The target is a hemin receptor from Dyadobacter; the sequence shown may be a single domain of it. The binder is a nanobody of 112 residues.

Target sequence: MTDSKILIIKNSWFHIINNTENAGEYFYQVLFQLDPSLKPMFKTNTEEQSKKLVMMLSYVISKLNVLDQIMPQIEGLAQRHTKYGVSPDHYQIVGQALIQMLEYKLEKHWNEEIKAAWLEVYTILSGAMIQSTSEVYNV

Starting binder sequence: EVQLVESGGGLVQAGGSLRLSCVASGIPVEERILAWYRQPPGNERDWVATIYQELIFYADSVKGRFTVSRDNAKNTLYLQMNSLEPEDTATYYCWDWLDDIWGQGTLVTVSS

Backbone model:
């Protein structure tokens, strides 16, 4: 990932968390509209899950320049999701919900350059998470 | 290794205040997503608050009454609890979400 793409992602995310509310809640609304079967997989209420999402994204975005250093934590998270029945197909739906939330919250600031940067980082992260879970499934 | 140790619990009257501490070892508190949870007697754990850097979120049930802070030099997370009510009675835990590490908890009892 290039430094310019990292800056695009950081600037767009900090705009959302500083200038809007309920980004996490909107994400889950979209996610459950895309696939209602996902709703029972979340034990906690939507308020808690929404805040967890915002915190996780903020953490990952703050570490984009050292993404390799946080990969073990990302892989551990993916393995815990496997225990709850999360499958590789779910990451595609999550990516769609993420992009829709970003487009909604950024409004007039949303453009193809921002979309492309977010798709690149999501592809890297979801690819690593999917690869780590394939080893668990073979056991 | 990585450990979280809570302290500061006790018996307090309704309307009172307590400050809980969570001392971390093996991880810098300023670099982690840390949370406070509480488990009322006979119930599941409930989320209380989460902190990462300057970003802090509270559950609606404690917003305005509880404040999270940290002291990076002491590697300690704090929960200041004001205007306590009997329903705040619980064992309070701190949690490192990304590594899934829990403290052993500290009991808070709020009497009427």
């Amino acid at each position: 990932m290039t430094d310019s793409k990292i800056l695009i992602i950081k600037n767009s995310w900090f705009h959302i968390i500083n200038n809007t509310e309920n980004a996490g809640e909107y994400f889950y609304q979209v996610l459950f509209q895309l696939d209602p079967s996902l709703k029972p997989m979340f034990k906690t209420n939507t308020e808690e899950q929404s805040k967890k999402l915002v915190m996780m994204l903020s953490y990952v975005i703050s570490k984009l320049n050292v993404l390799d250093q946080i990969m073990p934590q990302i892989e551990g998270l993916a393995q815990r999701h496997t225990k709850y029945g999360v499958s590789p197909d779910h990451y595609q739906i999550v990516g769609q919900a993420l992009i829709q939330m970003l487009e909604y919250k950024l409004e007039k600031h949303w453009n193809e350059e921002i979309k492309a940067a977010w798709l690149e980082v999501y592809t890297i992260l979801s690819g690593a998470m999917i690869q780590s879970t394939s080893e668990v499934y073979n056991v | 290794e990585v450990q979280l140790v809570e302290s500061g619990g006790g018996l307090v009257q309704a309307g009172g205040s307590l400050r809980l501490s969570c001392v971390a070892s093996g991880i810098p508190v300023e670099e982690r997503i840390l949370a406070w949870y509480r488990q009322p007697p006979g119930n599941e754990r409930d989320w209380v608050a989460t902190i990462y850097q300057e970003l802090i979120f509270y559950a609606d049930s404690v917003k305005g009454r509880f404040t999270v802070s940290r002291d990076n030099a002491k590697n300690t997370l704090y929960l200041q609890m004001n205007s306590l009510e009997p329903e705040d009675t619980a064992t309070y835990y701190c949690w490192d979400w990304l590594d899934d590490i829990w403290g052993q908890g500290t009991l808070v009892t709020v009497s009427s």

Numbering is sequential along each chain, not an antibody scheme. The structures and effects reported here are computed, not measured: likely, but unverified.

The site is a helical surface on the target. Its middle is largely greasy, with M55, M56, Y59 and L77, and I17 and V54 close by. Charged and polar residues surround that patch: E47, E48, K51, K52, K63 and R80, along with S58, S62 and Q73. A binder here has to cover hydrophobic side chains while satisfying charges of both signs. The starting binder is the first reference, but the model does not place it reliably, so its contacts cannot be read. Each variant below changes one binder residue of the current reference.

## Variant 1: D100Q

Let's talk about D100Q. It is predicted to hurt binding to the target, by a plain margin, so D100 stays in the reference. The position is in CDR3. Neither the reference nor the variant has a pose clear enough to show what residue 100 touches, so contacts cannot explain the result. The mutation swaps a negative charge for a neutral amide, and losing that charge may matter beside a site that carries lysines and an arginine.

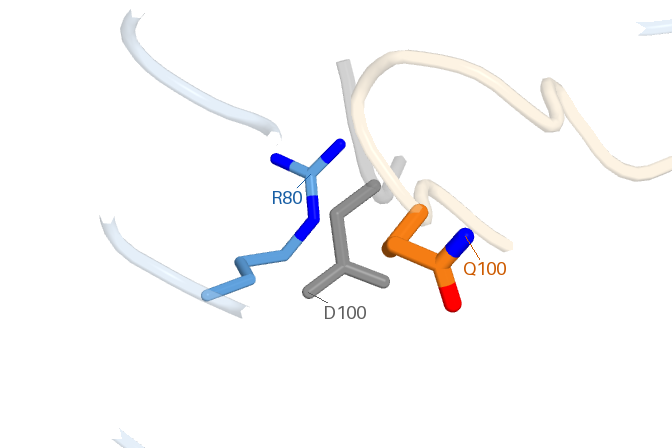
Close-up of D100Q near target R80, with the old side chain in gray, the new one in orange and the target's residues in blue. Only one of the repeated predictions is pictured each time, with dashes for its possible hydrogen bonds; the text counts only contacts that most of the models share.

## Variant 2: L98I

The model suggests that L98I leaves affinity for the target higher than before, a plain gain, and I98 becomes part of the reference. This is another CDR3 position. With leucine the contacts are unreadable; with isoleucine a defined interface appears. The I98 side chain sits against target Y59, Q73 and L77, while its backbone makes an H-bond to R80. Leucine and isoleucine are equally greasy and equal in size, so the difference probably lies in the shape of the side chain.

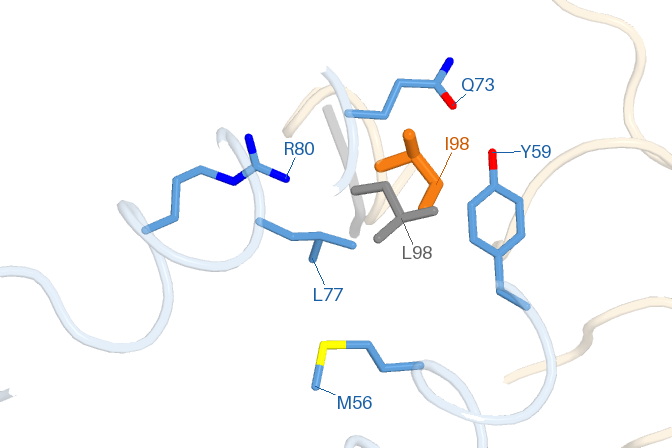
Close-up of L98I with target residues M56, Y59, Q73, L77 and R80.

## Variant 3: I98V

Swapping in I98V is expected to leave the binder a weaker binder of the target, by a plain margin, and the reference keeps I98. The isoleucine covers Y59, Q73 and L77 on the target and its backbone H-bonds to R80. With valine, the model no longer settles on a clear arrangement, and none of these contacts can be confirmed. Valine is also hydrophobic but one carbon smaller, so it may simply fill less of the space against the target.

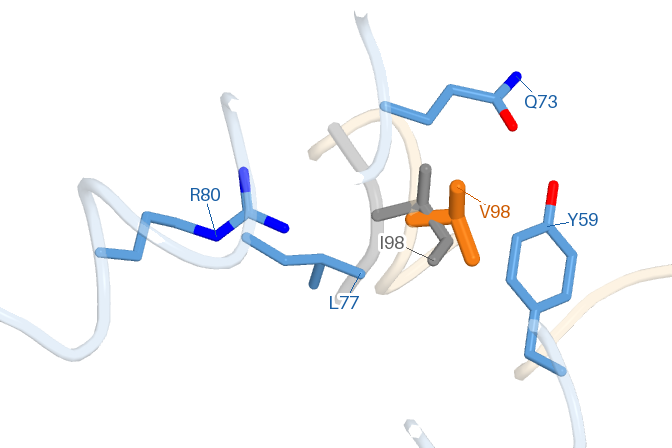
Close-up of I98V with target residues Y59, Q73, L77 and R80.

## Variant 4: E31M

The E31M mutation is predicted to compromise affinity for the target, and severely. E31 is retained. In the reference this CDR1 glutamate forms a salt bridge with target K63. Methionine has no charge to offer the lysine, and the variant's placement on the target becomes unclear. Loss of the charge pair is the likely reason, though with no dependable pose the model cannot show what replaces it.

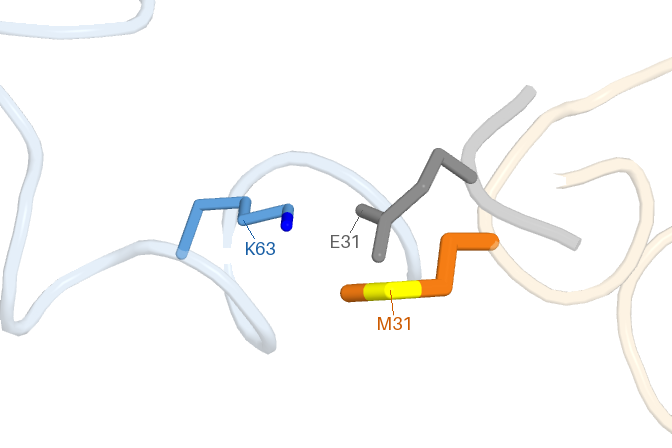
Close-up of E31M with target residue K63.

## Variant 5: L55W

Under L55W, predicted affinity for the target goes down by a large margin, and L55 stays. In the reference, this CDR2 leucine rests against target M55, a greasy side chain meeting another. Tryptophan is hydrophobic too, but much larger, and the modelled interface is no longer well defined. The likeliest reading is that the added bulk does not fit here.

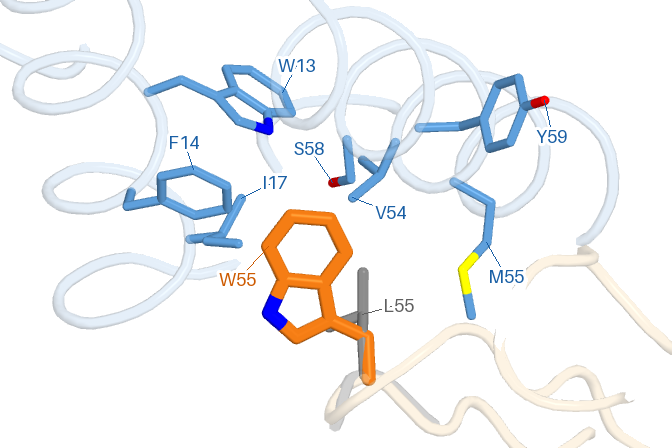
Close-up of L55W, laid onto the earlier design's pose, with target residues W13, F14, I17, V54, M55, S58 and Y59.

## Variant 6: I33G

Summary for I33G: a predicted improvement, and a large one, so G33 enters the reference. The surprise is in the contacts. I33, in CDR1, lies against target M55 and Y59; glycine has no side chain and keeps no steady contact. Elsewhere, binder Y52 loses its packing on M55 and W97 its packing on K52, while binder Y37 gains an H-bond to K52. One new H-bond against several lost contacts does not account for so large a gain. Removing the bulk at 33 may relieve crowding, but the contacts do not prove it.

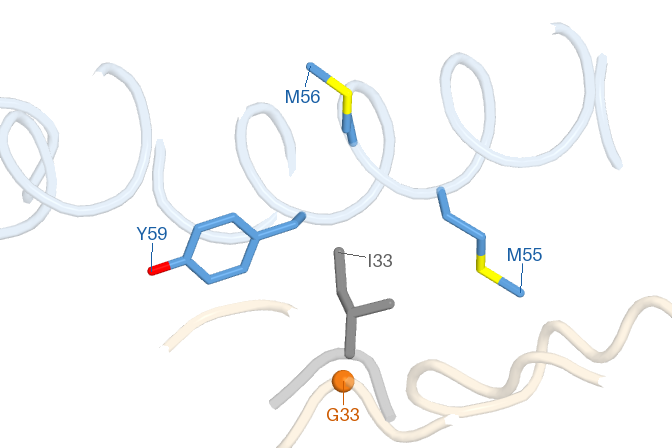
Close-up of I33G with target residues M55, M56 and Y59.

## Variant 7: L55I

Let's talk about L55I. It is predicted to help binding to the target, by a plain margin, and I55 is carried forward. Residue 55 in CDR2 already touches target M55 as leucine. As isoleucine it keeps that contact and adds I17. Size and greasiness are unchanged, so the benefit plausibly comes from a branched shape that reaches both hydrophobic neighbors.

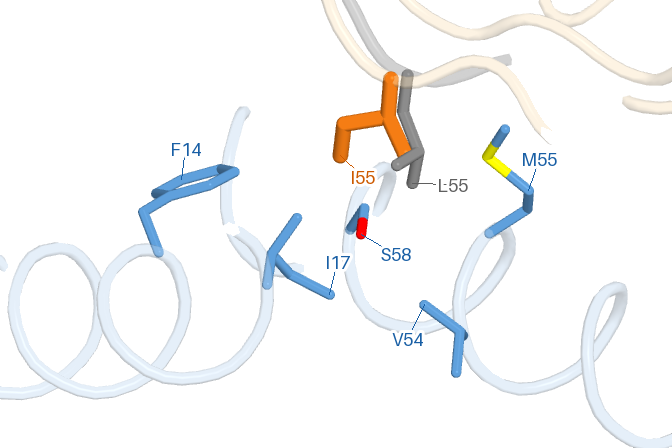
Close-up of L55I with target residues F14, I17, V54, M55 and S58.

## Variant 8: W97Q

The model suggests that W97Q leaves affinity for the target far lower than before, so W97 remains. In the reference, this CDR3 tryptophan covers target M55, Y59 and L77, and its backbone H-bonds to R80. Glutamine still lies against M55, now also against K52, and its side chain H-bonds to the backbone of K52. It loses Y59, L77 and the R80 bond. A polar side chain is probably a poor substitute for a large aromatic one on this greasy patch, even with a new H-bond.

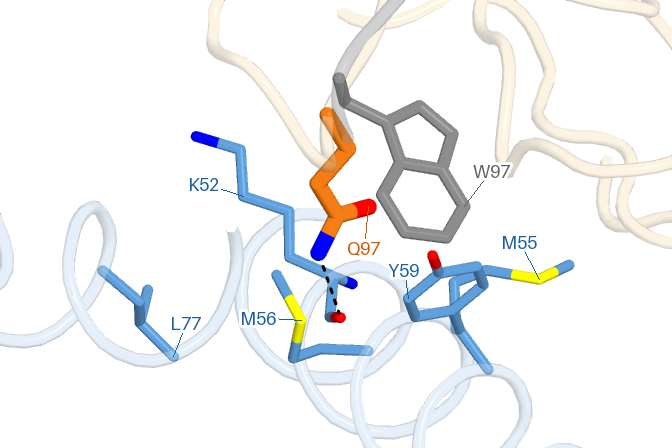
Close-up of W97Q with target residues K52, M55, M56, Y59 and L77.

## Variant 9: Y52A

Swapping in Y52A is predicted to leave the binder a much weaker binder of the target, and Y52 is kept. This CDR2 tyrosine nestles among target M55, S58, Y59 and S62, and also H-bonds to S62. Alanine has neither the ring nor the hydroxyl, and the complex is no longer modelled with any certainty. One small methyl group likely cannot cover the surface that the tyrosine did.

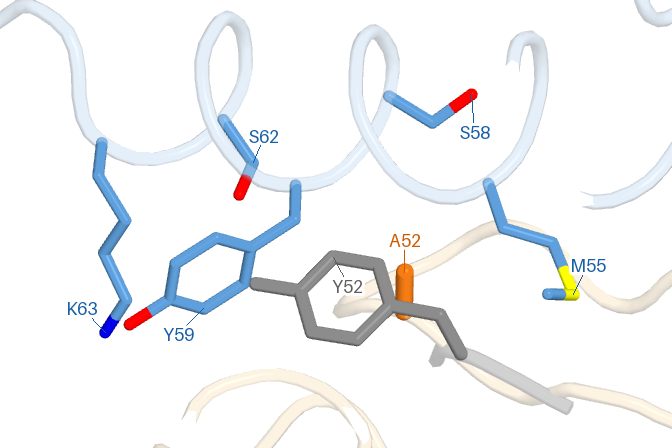
Close-up of Y52A with target residues M55, S58, Y59, S62 and K63.

## Variant 10: F57L

The F57L mutation is predicted to compromise affinity for the target by a large margin, so F57 stays. The phenylalanine, in CDR2, contacts target K51, V54 and M55. Leucine holds on to K51 and M55 but loses V54, and the neighboring binder residue I55 loses its contact with I17. Leucine is hydrophobic but smaller and not aromatic, which probably leaves this part of the helix less well covered.

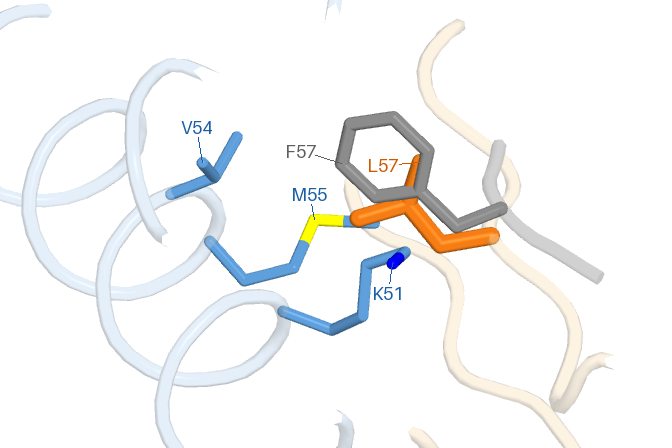
Close-up of F57L with target residues K51, V54 and M55.

## Variant 11: I98L

Under I98L, predicted affinity for the target goes down sharply, and I98 is retained. This restores the original leucine, now in a binder that also carries G33 and I55. I98 touches target Y59 and Q73, with its backbone H-bonded to R80; with leucine, the contacts can no longer be read. The result agrees with variant 2: at this position the model prefers isoleucine to leucine, probably for its shape, since size and polarity match.

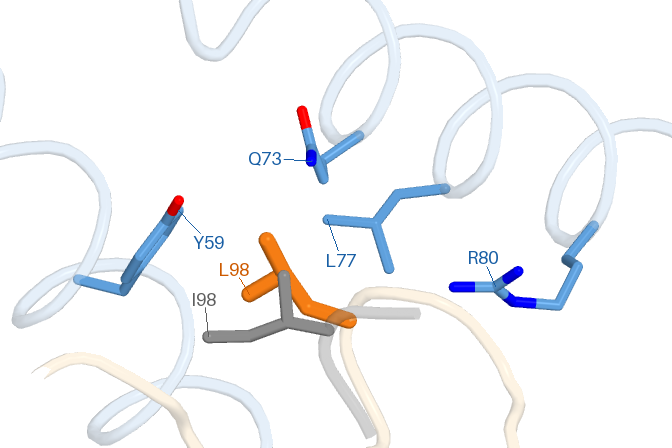
Close-up of I98L with target residues Y59, Q73, L77 and R80.

## Variant 12: Y52R

Summary for Y52R: a predicted setback, and a large one. The reference keeps Y52, with its packing against target M55, S58, Y59 and S62 and its H-bond to S62. Arginine is long enough to span a similar distance, yet no reliable interface emerges. It brings a positive charge in place of an aromatic ring, and none of the target residues that Y52 touches carries a negative charge to pair with it.

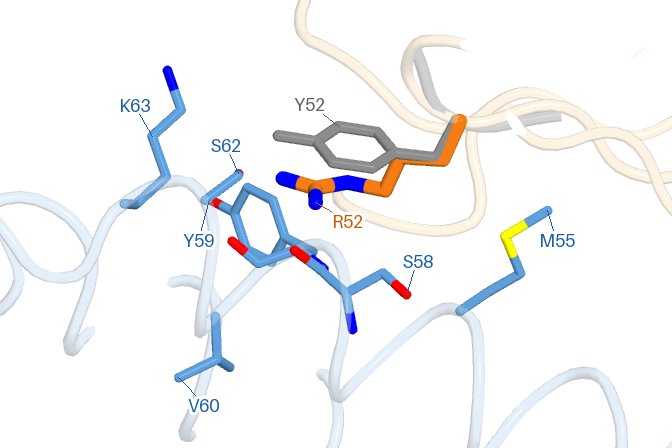
Close-up of Y52R, laid onto the earlier design's pose, with target residues M55, S58, Y59, V60, S62 and K63.

## Variant 13: W97M

Let's talk about W97M. It is predicted to hurt binding to the target badly, and W97 stays. Methionine keeps the backbone H-bond to R80 and the contact with M55, and picks up M56, but it gives up Y59 and L77. So the backbone bond and some greasy contact are not enough here. The likely shortfall is the broad aromatic surface of tryptophan, which a slim, flexible side chain does not replace.

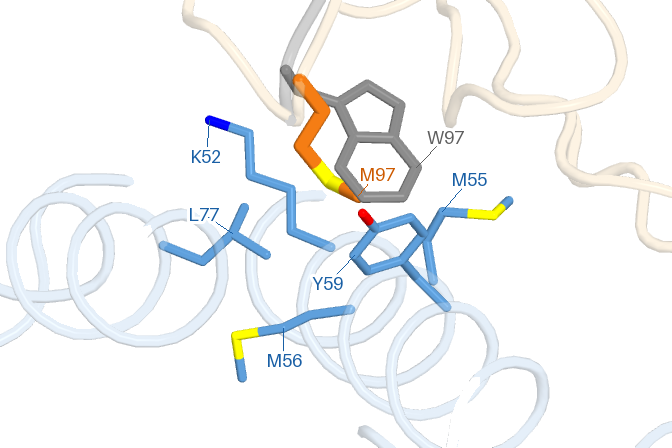
Close-up of W97M with target residues K52, M55, M56, Y59 and L77.

## Variant 14: F57W

The model suggests that F57W leaves affinity for the target far lower than before, and F57 remains. The phenylalanine contacts K51, V54 and M55 on the target. Tryptophan is also aromatic, but larger, and the modelled interface loses its definition. With leucine also disfavored here, the space at 57 seems to suit a ring of phenylalanine's size.

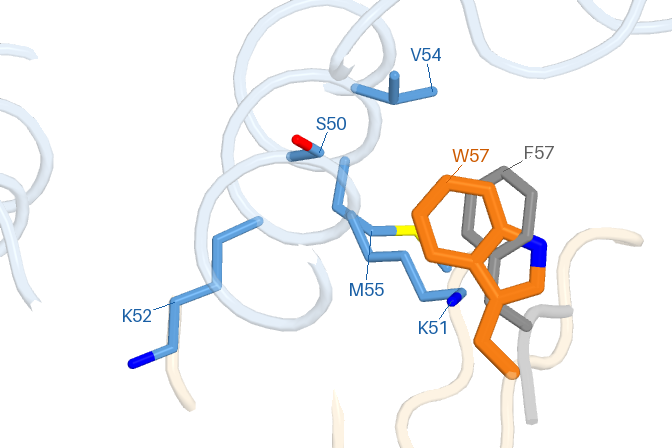
Close-up of F57W with target residues S50, K51, K52, V54 and M55.

## Variant 15: T50V

Swapping in T50V is expected to leave the binder an equally good binder of the target. With nothing gained, the reference keeps T50. This CDR2 residue touches target M55, and valine makes the same contact. The two side chains are nearly the same size, and the threonine hydroxyl makes no H-bond to the target in the model, so its loss probably costs little.

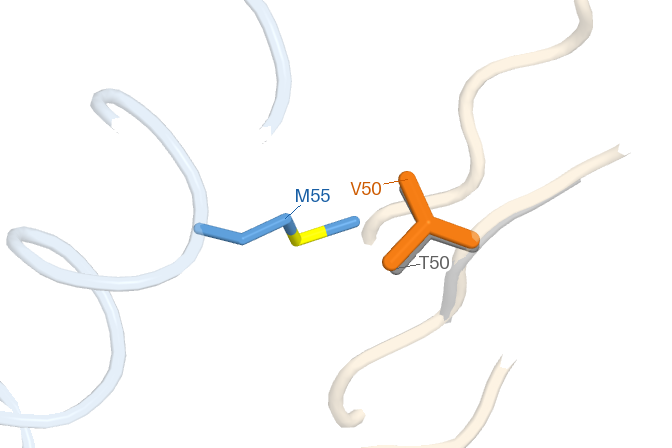
Close-up of T50V with target residue M55.

## Variant 16: W97L

The W97L mutation is predicted to compromise affinity for the target by a large margin, so W97 stays. The tryptophan's contacts with M55, Y59 and L77, and its backbone H-bond to R80, cannot be recovered from the variant's uncertain pose. Leucine is greasy but much smaller, and probably covers too little of the patch.

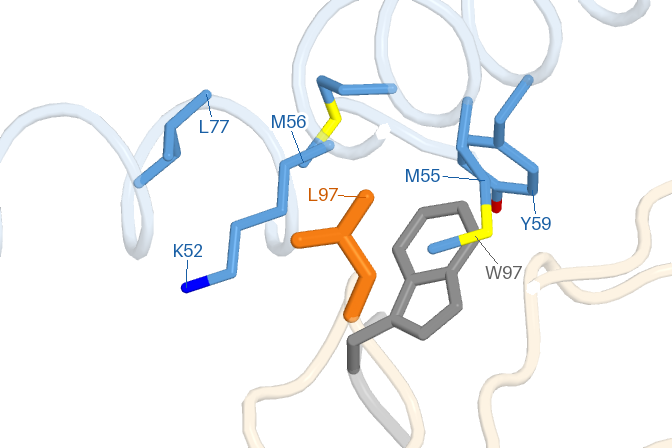
Close-up of W97L with target residues K52, M55, M56, Y59 and L77.

## The best design and what the target wants

The best design is the reference with I33G, L55I and L98I, predicted to be a far stronger binder than the start. Its modelled interface is held with moderate confidence.

Final binder sequence: EVQLVESGGGLVQAGGSLRLSCVASGIPVEERGLAWYRQPPGNERDWVATIYQEIIFYADSVKGRFTVSRDNAKNTLYLQMNSLEPEDTATYYCWDWIDDIWGQGTLVTVSS

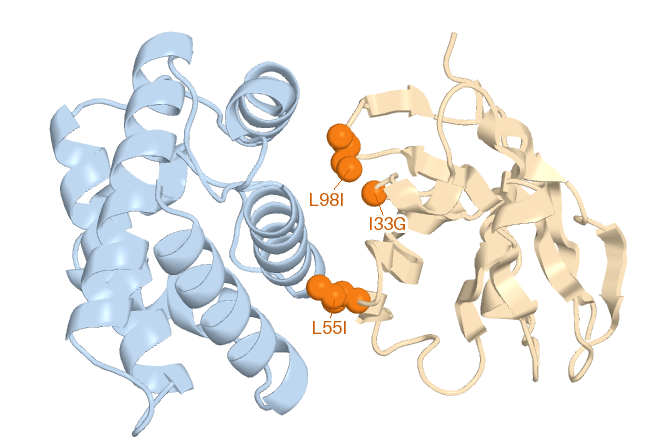
The whole final complex, with the target in pale blue, the binder in pale orange and the side chains that differ from the start as orange spheres.

The predictions favor a binder that covers the greasy patch around target M55, Y59 and L77 with well-fitted side chains. Position 97 carries much of this and calls for tryptophan: glutamine, methionine and leucine all fall far short. Position 52 needs tyrosine's ring and probably its H-bond to S62; alanine and arginine both fail in the model. Position 57 favors phenylalanine, with leucine and tryptophan both much worse.

At 98, isoleucine is preferred over leucine and valine. At 55, isoleucine beats leucine by reaching I17 as well as M55, while tryptophan appears too large. Position 33 favors glycine over isoleucine, though the contacts do not say why. Position 50 tolerates threonine or valine.

Charge matters at the edges. D100 forms a salt bridge with R80 in the final model, which fits the loss predicted for glutamine. E31 is also worth keeping, with more doubt: its salt bridge with K63 appears in an earlier reference but not among the final contacts. Framework residues Y37, W47 and D60 also touch the target around E47, E48, K51 and K52, but they are untested, and D60 sits close to the like-charged E47.

What to avoid, on these predictions, is trimming the aromatic residues at 52, 57 and 97, placing polar or charged side chains over the greasy center, and adding bulk at 55 or 57.